The target was the YCII-related domain-containing protein from Mucor.

Target sequence: MTDKHHFMVVLHDYTDSGALDRRLSVRDKHLQGALKAESEGNLLVGGAILDNHESSKMKGSVLLLAAKSIEEIDDMIIQDPYYKAKVWEKWEVYPIKW

Starting nanobody, numbered sequentially along the chain: DVQLVESGGGLVQPGGSLRLSCAASESISKIRVMAWYRQGPGEQRELVAVITATGRTNYADSVKGRFTISRDNAKNMVYLLMSNLRPEDTAVYYCNRLNGEPWGQGTQVTVSS

Modelled complex:
């Protein structure tokens, strides 16, 4: 039970005019996967990154994850509905202490 | 920086196949995600395929089912097997780490009857 580590992942959406619509169109599928990951103890916190709090237009995601490696995180990301639908363009992974 | 040299492009008829190669100057075993991109005439460079260090892959919808990305860490090579090629696949193809720089010269693929 101690072979997992904590990571913060910052994901950036594509910036084209259609990116937000693609995000909204697959959001339910994405959230189903997030709920499963949360129930398994792999997702601790998840949220949207906004352009600001006034317009609240989503432009990315922040995830706090428990995983064995960065490789597991990369594999998870490219299989996510947000990656498959061209919502997430790129991401950064930060090992963290919780 | 890793130097990347693309090769294997050429002129091919519609329905044909090509295998592109990407030779890296340094070990790619620690590069998390490798990718192929393409840029058609007057177009922006677009992501075509990605492969993670464990071999998981993802493809643009326009090439899914026709293209296969692979990597051989021992040989420092990344490949793109393209089948059932169409005229709209005509482009300069580039390999890189995902979202990486700098770019190599690429390799031209031309699909024409």
């Amino acid at each position: 039970m101690t072979d997992k580590h904590h990571f913060m992942v910052v994901l950036h959406d594509y910036t084209d005019s259609g990116a937000l619509d693609r995000r909204l169109s697959v959001r339910d599928k994405h959230l189903q996967g997030a709920l499963k990951a949360e129930s398994e103890g792999n997702l601790l916190v998840g949220g949207a990154i906004l352009d600001n709090h006034e317009s609240s237009k989503m432009k990315g995601s922040v995830l706090l994850l428990a995983a064995k490696s960065i490789e597991e995180i990369d594999d998870m990301i490219i299989q996510d509905p947000y990656y498959k639908a061209k919502v997430w363009e790129k991401w950064e992974v930060y090992p963290i202490k919780w | 920086d890793v130097q990347l040299v693309e090769s294997g492009g050429g002129l091919v008829q519609p329905g044909g196949s090509l295998r592109l190669s990407c030779a890296a100057s340094e070990s790619i075993s620690k590069i998390r995600v490798m990718a192929w991109y393409r840029q058609g005439p007057g177009e922006q460079r677009e992501l075509v395929a990605v492969i993670t260090a464990t071999g998981r892959t993802n493809y643009a919808d326009s090439v899914k089912g026709r293209f296969t990305i692979s990597r051989d860490n021992a040989k420092n090579m990344v490949y793109l097997l393209m089948s059932n090629l169409r005229p709209e696949d005509t482009a300069v193809y580039y390999c890189n780490r995902l979202n990486g720089e700098p770019w190599g010269q690429g390799t031209q693929v031309t699909v024409s009857s």

No experimental measurements were used, and all structures and binding effects were computational predictions.

## Design 1: p.Thr54Ile

With p.Thr54Ile in the binder's CDR2, predicted affinity for the target fell far below that of the starting nanobody. Thr54 had rested against the target's helical residues Glu71 and Asp75 and formed a hydrogen bond to Asp75. The isoleucine variant could not be placed reliably on the target. Isoleucine lacks a hydroxyl group and was probably too nonpolar for this acidic patch, and the starting sequence was retained.

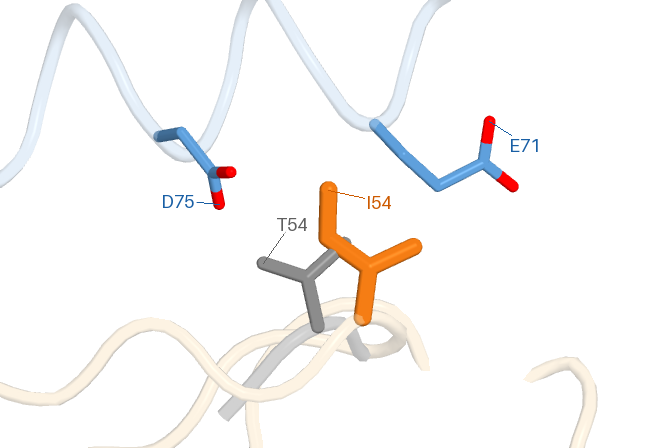
The p.Thr54Ile replacement, with the old side chain in gray, the new one in orange and target residues Glu71 and Asp75 in blue. Dashes in these pictures mark polar contacts in a single prediction; some don't hold up in repeat predictions, and the text doesn't count them.

## Design 2: p.Ile31Ser

When p.Ile31Ser was engineered into CDR1, the binder became a tighter predicted partner for the target. Neither isoleucine nor serine touched the target consistently, so the contacts at this position did not explain the gain. A smaller, polar residue may have suited the loop or its exposure to solvent better. The replacement was carried forward in the best design so far.

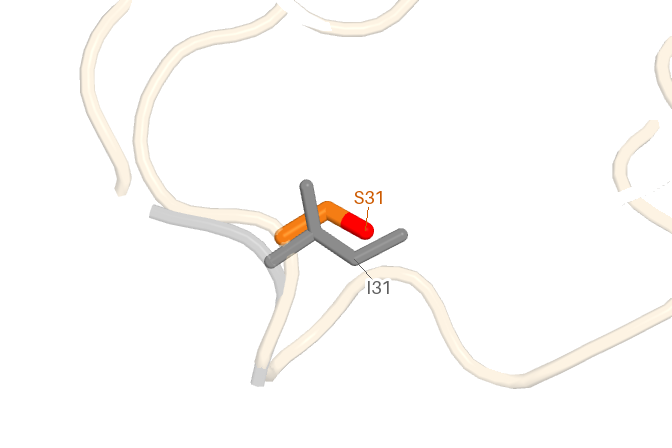
The p.Ile31Ser replacement, with no target residue near enough to be drawn.

## Design 3: p.Val33Tyr

Under p.Val33Tyr, the modelled interface became much weaker than in the best design so far. Val33, in the binder's CDR1, had lain against target Asp74, whereas the tyrosine variant had no dependable binding arrangement. The aromatic ring may have been too large for a space that accommodated the compact valine, which was kept.

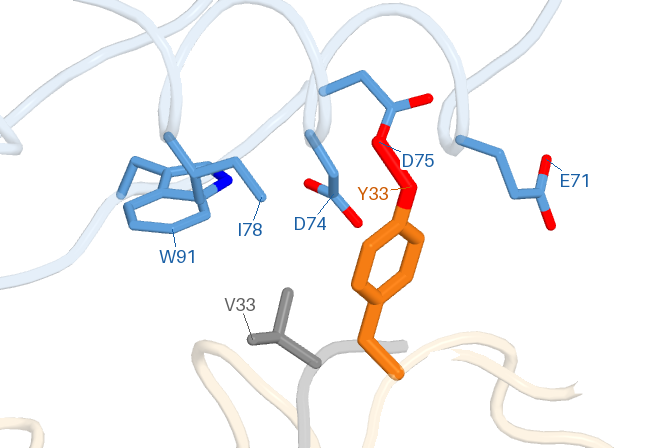
The p.Val33Tyr replacement among target residues Glu71, Asp74, Asp75, Ile78 and Trp91.

## Design 4: p.Arg32Tyr

Predicted binding deteriorated sharply after p.Arg32Tyr, also in CDR1. The binder's Arg32 had packed against target Ile70 and Asp74 and formed a salt bridge with the latter. With tyrosine, the position of the binder was uncertain. A rigid, neutral ring cannot reproduce the charge pairing of arginine with a carboxylate, which plausibly accounted for the loss. Arginine was retained.

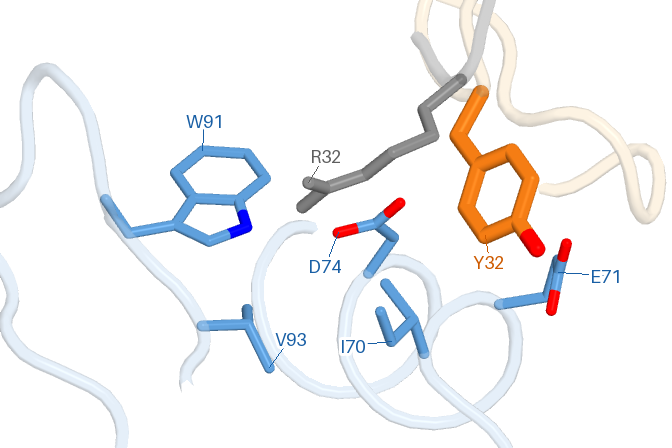
The p.Arg32Tyr variant laid onto the earlier design's pose, with target residues Ile70, Glu71, Asp74, Trp91 and Val93.

## Design 5: p.Asn99Thr

In the case of p.Asn99Thr, in CDR3, affinity was predicted to drop steeply. The binder's Asn99 had formed a hydrogen bond to the backbone of Glu89, in a strand of the target. No credible complex emerged with threonine. Although also polar, threonine is shorter and branches close to the main chain, so its hydroxyl may have been unable to reach the same partner. The replacement was discarded.

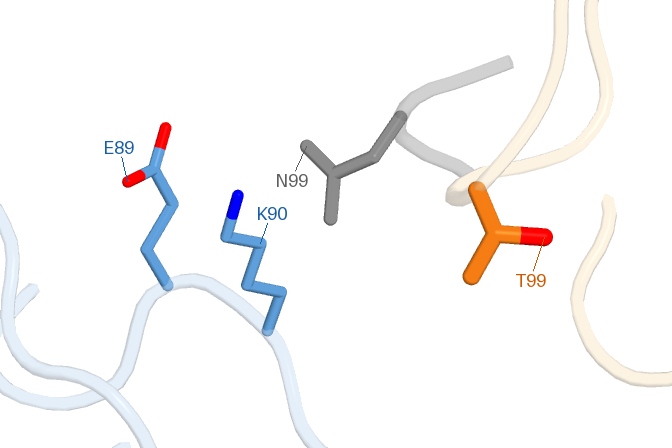
The p.Asn99Thr variant superimposed on the earlier design's pose, beside target Glu89 and Lys90.

## Design 6: p.Leu98Gly

Introducing p.Leu98Gly into CDR3 made the binder a far looser partner in the predictions. Leu98 had packed against the target's strand residue Trp91, and the glycine variant found no well-defined placement. Glycine removes the hydrophobic side chain and makes the backbone more flexible, and either effect could have undermined the loop's contact with the target. Leucine stayed in place.

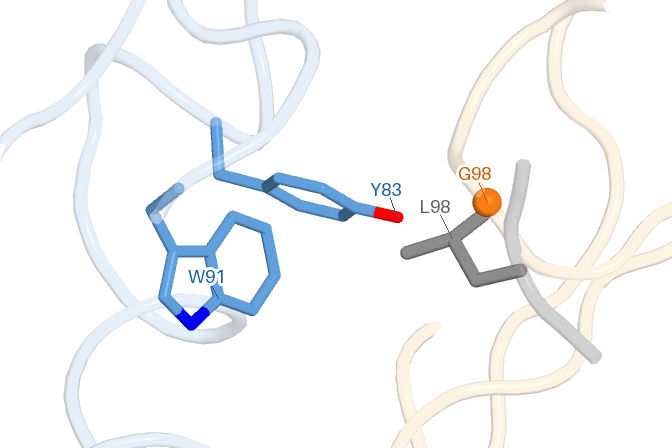
The p.Leu98Gly replacement near target Tyr83 and Trp91.

## Design 7: p.Asn99Leu

Under p.Asn99Leu, the computed interface was much weaker. The binder, previously linked through Asn99 to the backbone of target Glu89, could no longer be positioned with confidence. Leucine resembles asparagine in size and branching, but its side chain cannot form hydrogen bonds, which suggested that shape alone was insufficient here. The best design so far was unchanged.

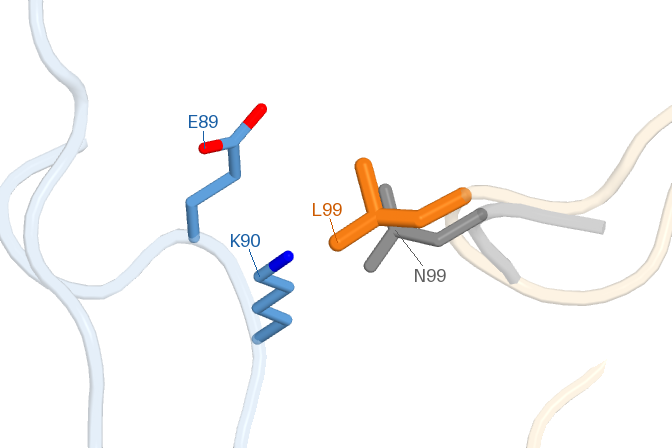
The p.Asn99Leu replacement beside target Glu89 and Lys90.

## Design 8: p.Asn99Lys

Modelled binding deteriorated greatly after p.Asn99Lys. Whereas the binder's asparagine had bonded to the main chain of target Glu89, lysine made no lasting contact with the target. A positive charge might seem suited to a nearby glutamate, but the original partner had been the backbone, and lysine was probably too long and flexible to reproduce that geometry. It was not adopted.

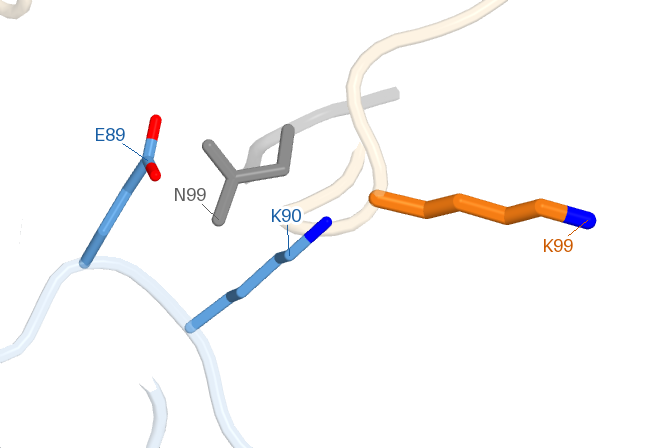
The p.Asn99Lys replacement with target Glu89 and Lys90.

## Design 9: p.Asn99Asp

With p.Asn99Asp, expected affinity decreased substantially. No reliable complex was obtained to compare with the hydrogen bond between binder Asn99 and the backbone of target Glu89. Aspartate has nearly the shape of asparagine, but it lacks the amide's hydrogen-bond donor and would bring a negative charge close to that glutamate. Either difference could have been responsible, and Asn99 was retained.

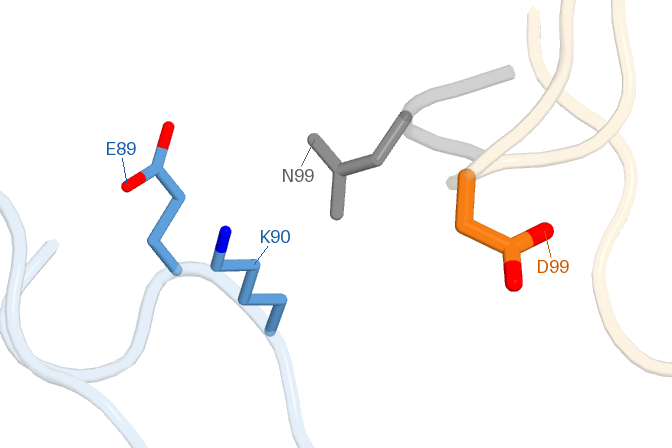
The p.Asn99Asp replacement next to target Glu89 and Lys90.

## Design 10: p.Thr54Arg

When p.Thr54Arg was engineered into CDR2, the binder was predicted to be about as tight a partner as the best design so far. Threonine had touched target Asp75 and formed a hydrogen bond to it. Arginine instead lay against target Glu71 and Asp75 and formed salt bridges with Glu72 and Asp75, while binder Arg56 gained contact with target Ile78.

Together with the isoleucine result, this suggested that the position needed a polar group able to engage Asp75. The cost of desolvating and ordering a long, charged side chain may have offset the new salt bridges. Threonine was kept.

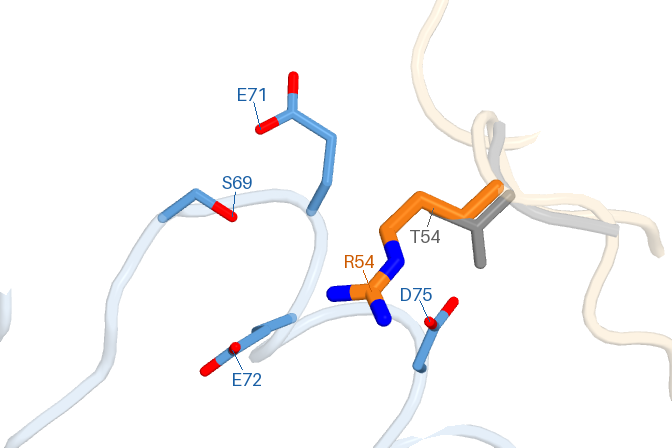
The p.Thr54Arg replacement among target residues Ser69, Glu71, Glu72 and Asp75.

## Design 11: p.Asn58Arg

Under p.Asn58Arg, in CDR2, the predicted interface weakened severely. The binder's Asn58 had rested on target Tyr83, but the arginine variant had no trustworthy binding orientation. Because target Lys84 lay nearby, repulsion between positive charges was a plausible cause, as was the greater bulk of arginine. The replacement was set aside.

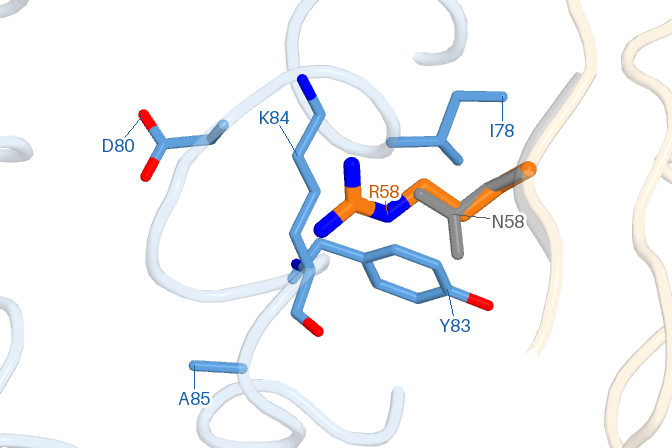
The p.Asn58Arg variant laid onto the earlier design's pose, with target residues Ile78, Asp80, Tyr83, Lys84 and Ala85.

## Design 12: p.Asn58Asp

Computed binding improved after p.Asn58Asp. The binder's aspartate preserved the packing that asparagine had made against target Tyr83 and added a salt bridge to target Lys84. The gain probably came from supplying a complementary charge with little change in shape, a reading consistent with the loss seen for arginine. The best design so far now carried p.Ile31Ser/p.Asn58Asp.

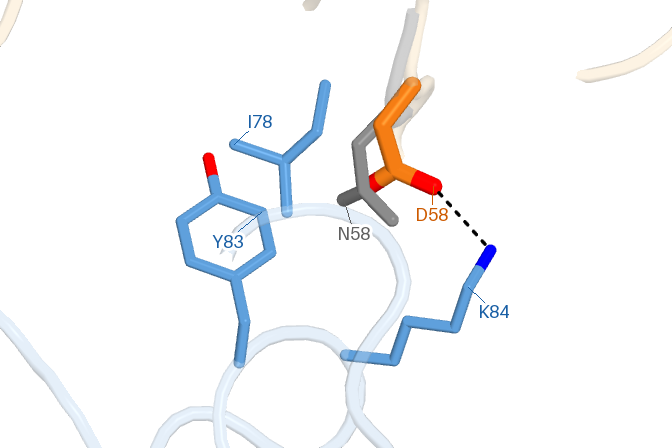
The p.Asn58Asp replacement beside target Ile78, Tyr83 and Lys84.

## Design 13: p.Asp58Thr

In the case of p.Asp58Thr, predicted affinity decreased relative to the best design so far. Threonine touched target Ile78 as well as Tyr83, but the salt bridge to Lys84 disappeared, and binder Arg56 lost its hydrogen bond to target Gln79. The added packing apparently did not compensate for these polar interactions, and Asp58 was retained.

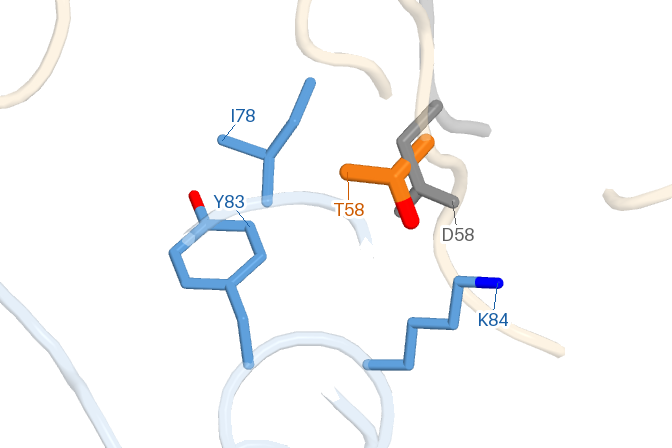
The p.Asp58Thr replacement with target Ile78, Tyr83 and Lys84.

## Design 14: p.Arg32Lys

Introducing p.Arg32Lys made the binder a looser predicted partner. Lysine kept the positive charge but maintained neither the salt bridge to target Asp74 nor the packing against Ile70 and Asp74. Binder Ser31 gained packing and a hydrogen bond with target Glu71, without making up the difference. The reach and broad guanidinium group of arginine therefore seemed to matter in addition to its charge, and lysine was not adopted.

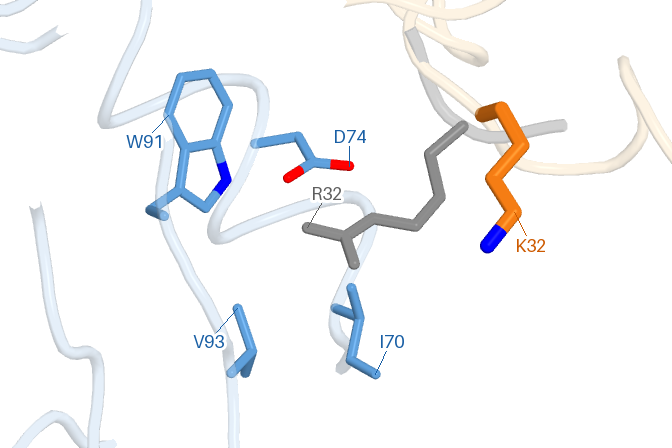
The p.Arg32Lys replacement among target residues Ile70, Asp74, Trp91 and Val93.

## Design 15: p.Arg32Ser

Under p.Arg32Ser, the modelled interface became far weaker. Serine made no persistent contact where the binder's arginine had engaged target Ile70 and Asp74. The loss was larger than with lysine, possibly because serine gave up both length and positive charge next to an acidic helix. Arginine again remained.

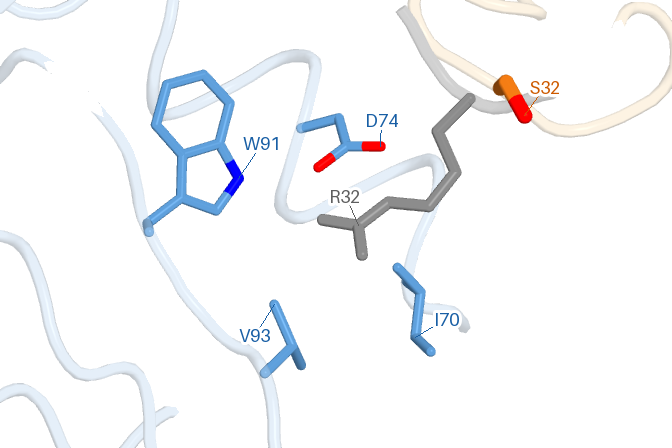
The p.Arg32Ser replacement near target Ile70, Asp74, Trp91 and Val93.

## Design 16: p.Arg32Tyr

After p.Arg32Tyr, now made in a binder containing Asp58, predicted binding again deteriorated sharply. Arginine had still been packed against target Ile70 and paired with Asp74, and the tyrosine variant could not be placed convincingly. The salt bridge acquired in CDR2 had apparently not made this CDR1 interaction dispensable, and the replacement was discarded.

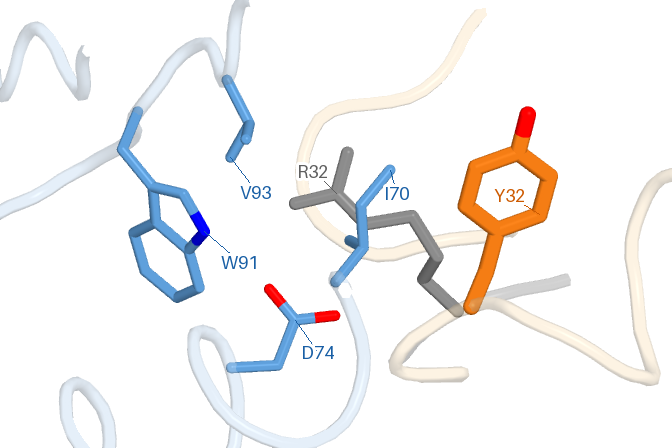
The p.Arg32Tyr replacement with target Ile70, Asp74, Trp91 and Val93.

## Design 17: p.Arg56Lys

With p.Arg56Lys, in CDR2, affinity was predicted to increase. The binder's Arg56 had lain against target Asp75, Ile78 and Gln79, with a hydrogen bond to Gln79, whereas lysine touched only Asp75. The contacts thus did not explain the improvement, although lysine did preserve a positive charge beside the acidic helix. The replacement joined Ser31 and Asp58 in the best design so far.

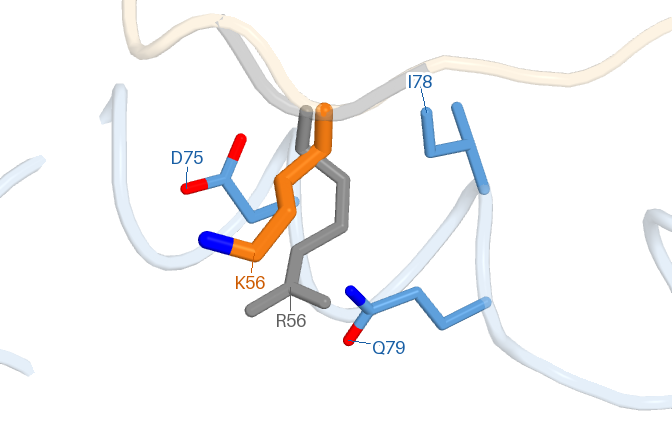
The p.Arg56Lys replacement beside target Asp75, Ile78 and Gln79.

## Design 18: p.Asn99Leu

When p.Asn99Leu was engineered into this updated binder, it again gave a far looser predicted partner. This time leucine settled against target Glu89 and Lys90, but the hydrogen bond from asparagine to the Glu89 backbone was absent. Nonpolar contact with these charged residues appeared to be a poor substitute for that bond, and Asn99 was kept.

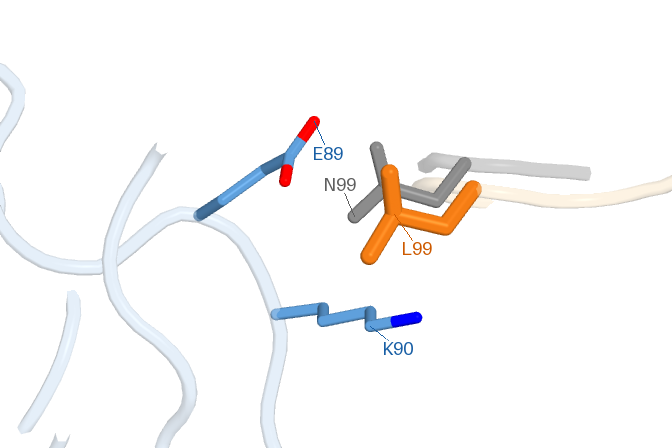
The p.Asn99Leu replacement next to target Glu89 and Lys90.

## Design 19: p.Leu98Tyr

Under p.Leu98Tyr, the computed interface became neither appreciably stronger nor weaker. The binder's tyrosine maintained the packing of leucine against target Trp91, and it also touched target Glu89 and formed a hydrogen bond to its backbone. Considered alongside the glycine result, this suggested that the main requirement was a side chain large enough to meet Trp91. The added contacts brought no clear benefit, and leucine was retained.

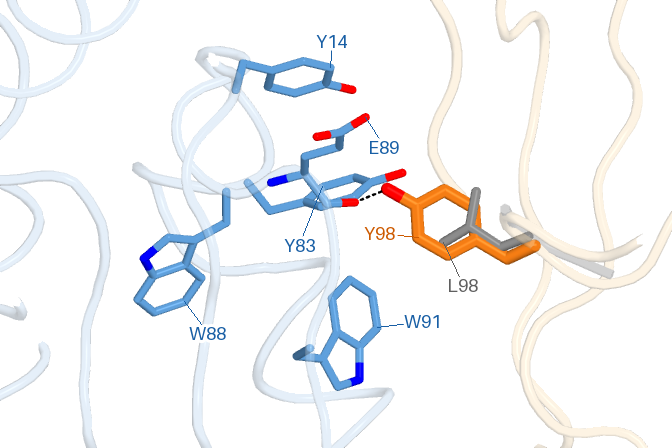
The p.Leu98Tyr replacement among target residues Tyr14, Tyr83, Trp88, Glu89 and Trp91.

## The final design and the target's preferences

The best design overall was Design 17, which carried p.Ile31Ser/p.Arg56Lys/p.Asn58Asp. Its predicted binding was far better than that of the starting nanobody, although its interface was modelled with only moderate confidence.

Final sequence: DVQLVESGGGLVQPGGSLRLSCAASESISKSRVMAWYRQGPGEQRELVAVITATGKTDYADSVKGRFTISRDNAKNMVYLLMSNLRPEDTAVYYCNRLNGEPWGQGTQVTVSS

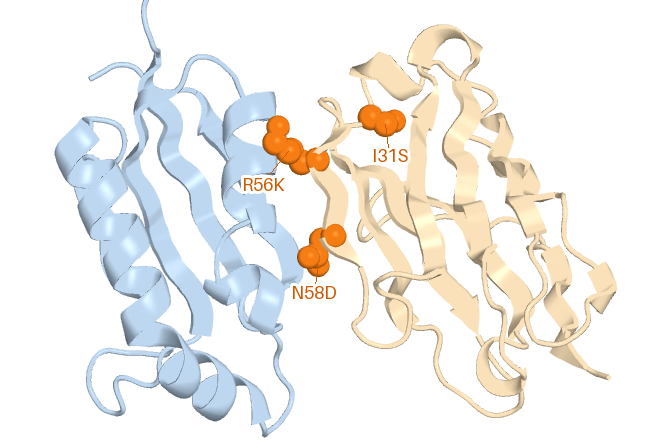
The whole final complex, with the target in pale blue, the binder in pale orange and the side chains that differ from the start as orange spheres.

The predictions favored a binder that met the target's acidic helix with positive and hydroxyl-bearing side chains. In CDR1, Arg32 paired with target Asp74 and packed against Ile70, while the compact binder residue Val33 also rested on Asp74. In CDR2, Thr52 and Thr54 formed hydrogen bonds to target Asp75. Arginine was a comparable alternative at position 54, and position 52 was never varied. Serine was preferred to isoleucine at binder position 31, and lysine to arginine at 56, for reasons their contacts did not reveal.

Beyond that helix, the predictions favored a short acidic residue at binder position 58, against target Tyr83 and Lys84. In CDR3, they favored leucine or tyrosine at 98 against target Trp91, and asparagine at 99 to bond with the backbone of target Glu89. They argued against exchanging binder Arg32 or Asn99 even for close chemical relatives, and against a bulky ring at 33, a nonpolar residue at 54, a positive or neutral residue in place of Asp58, and removal of the side chain at 98. Overall, matching local charge, size and hydrogen-bond geometry appeared to matter more for predicted binding than adding contacts.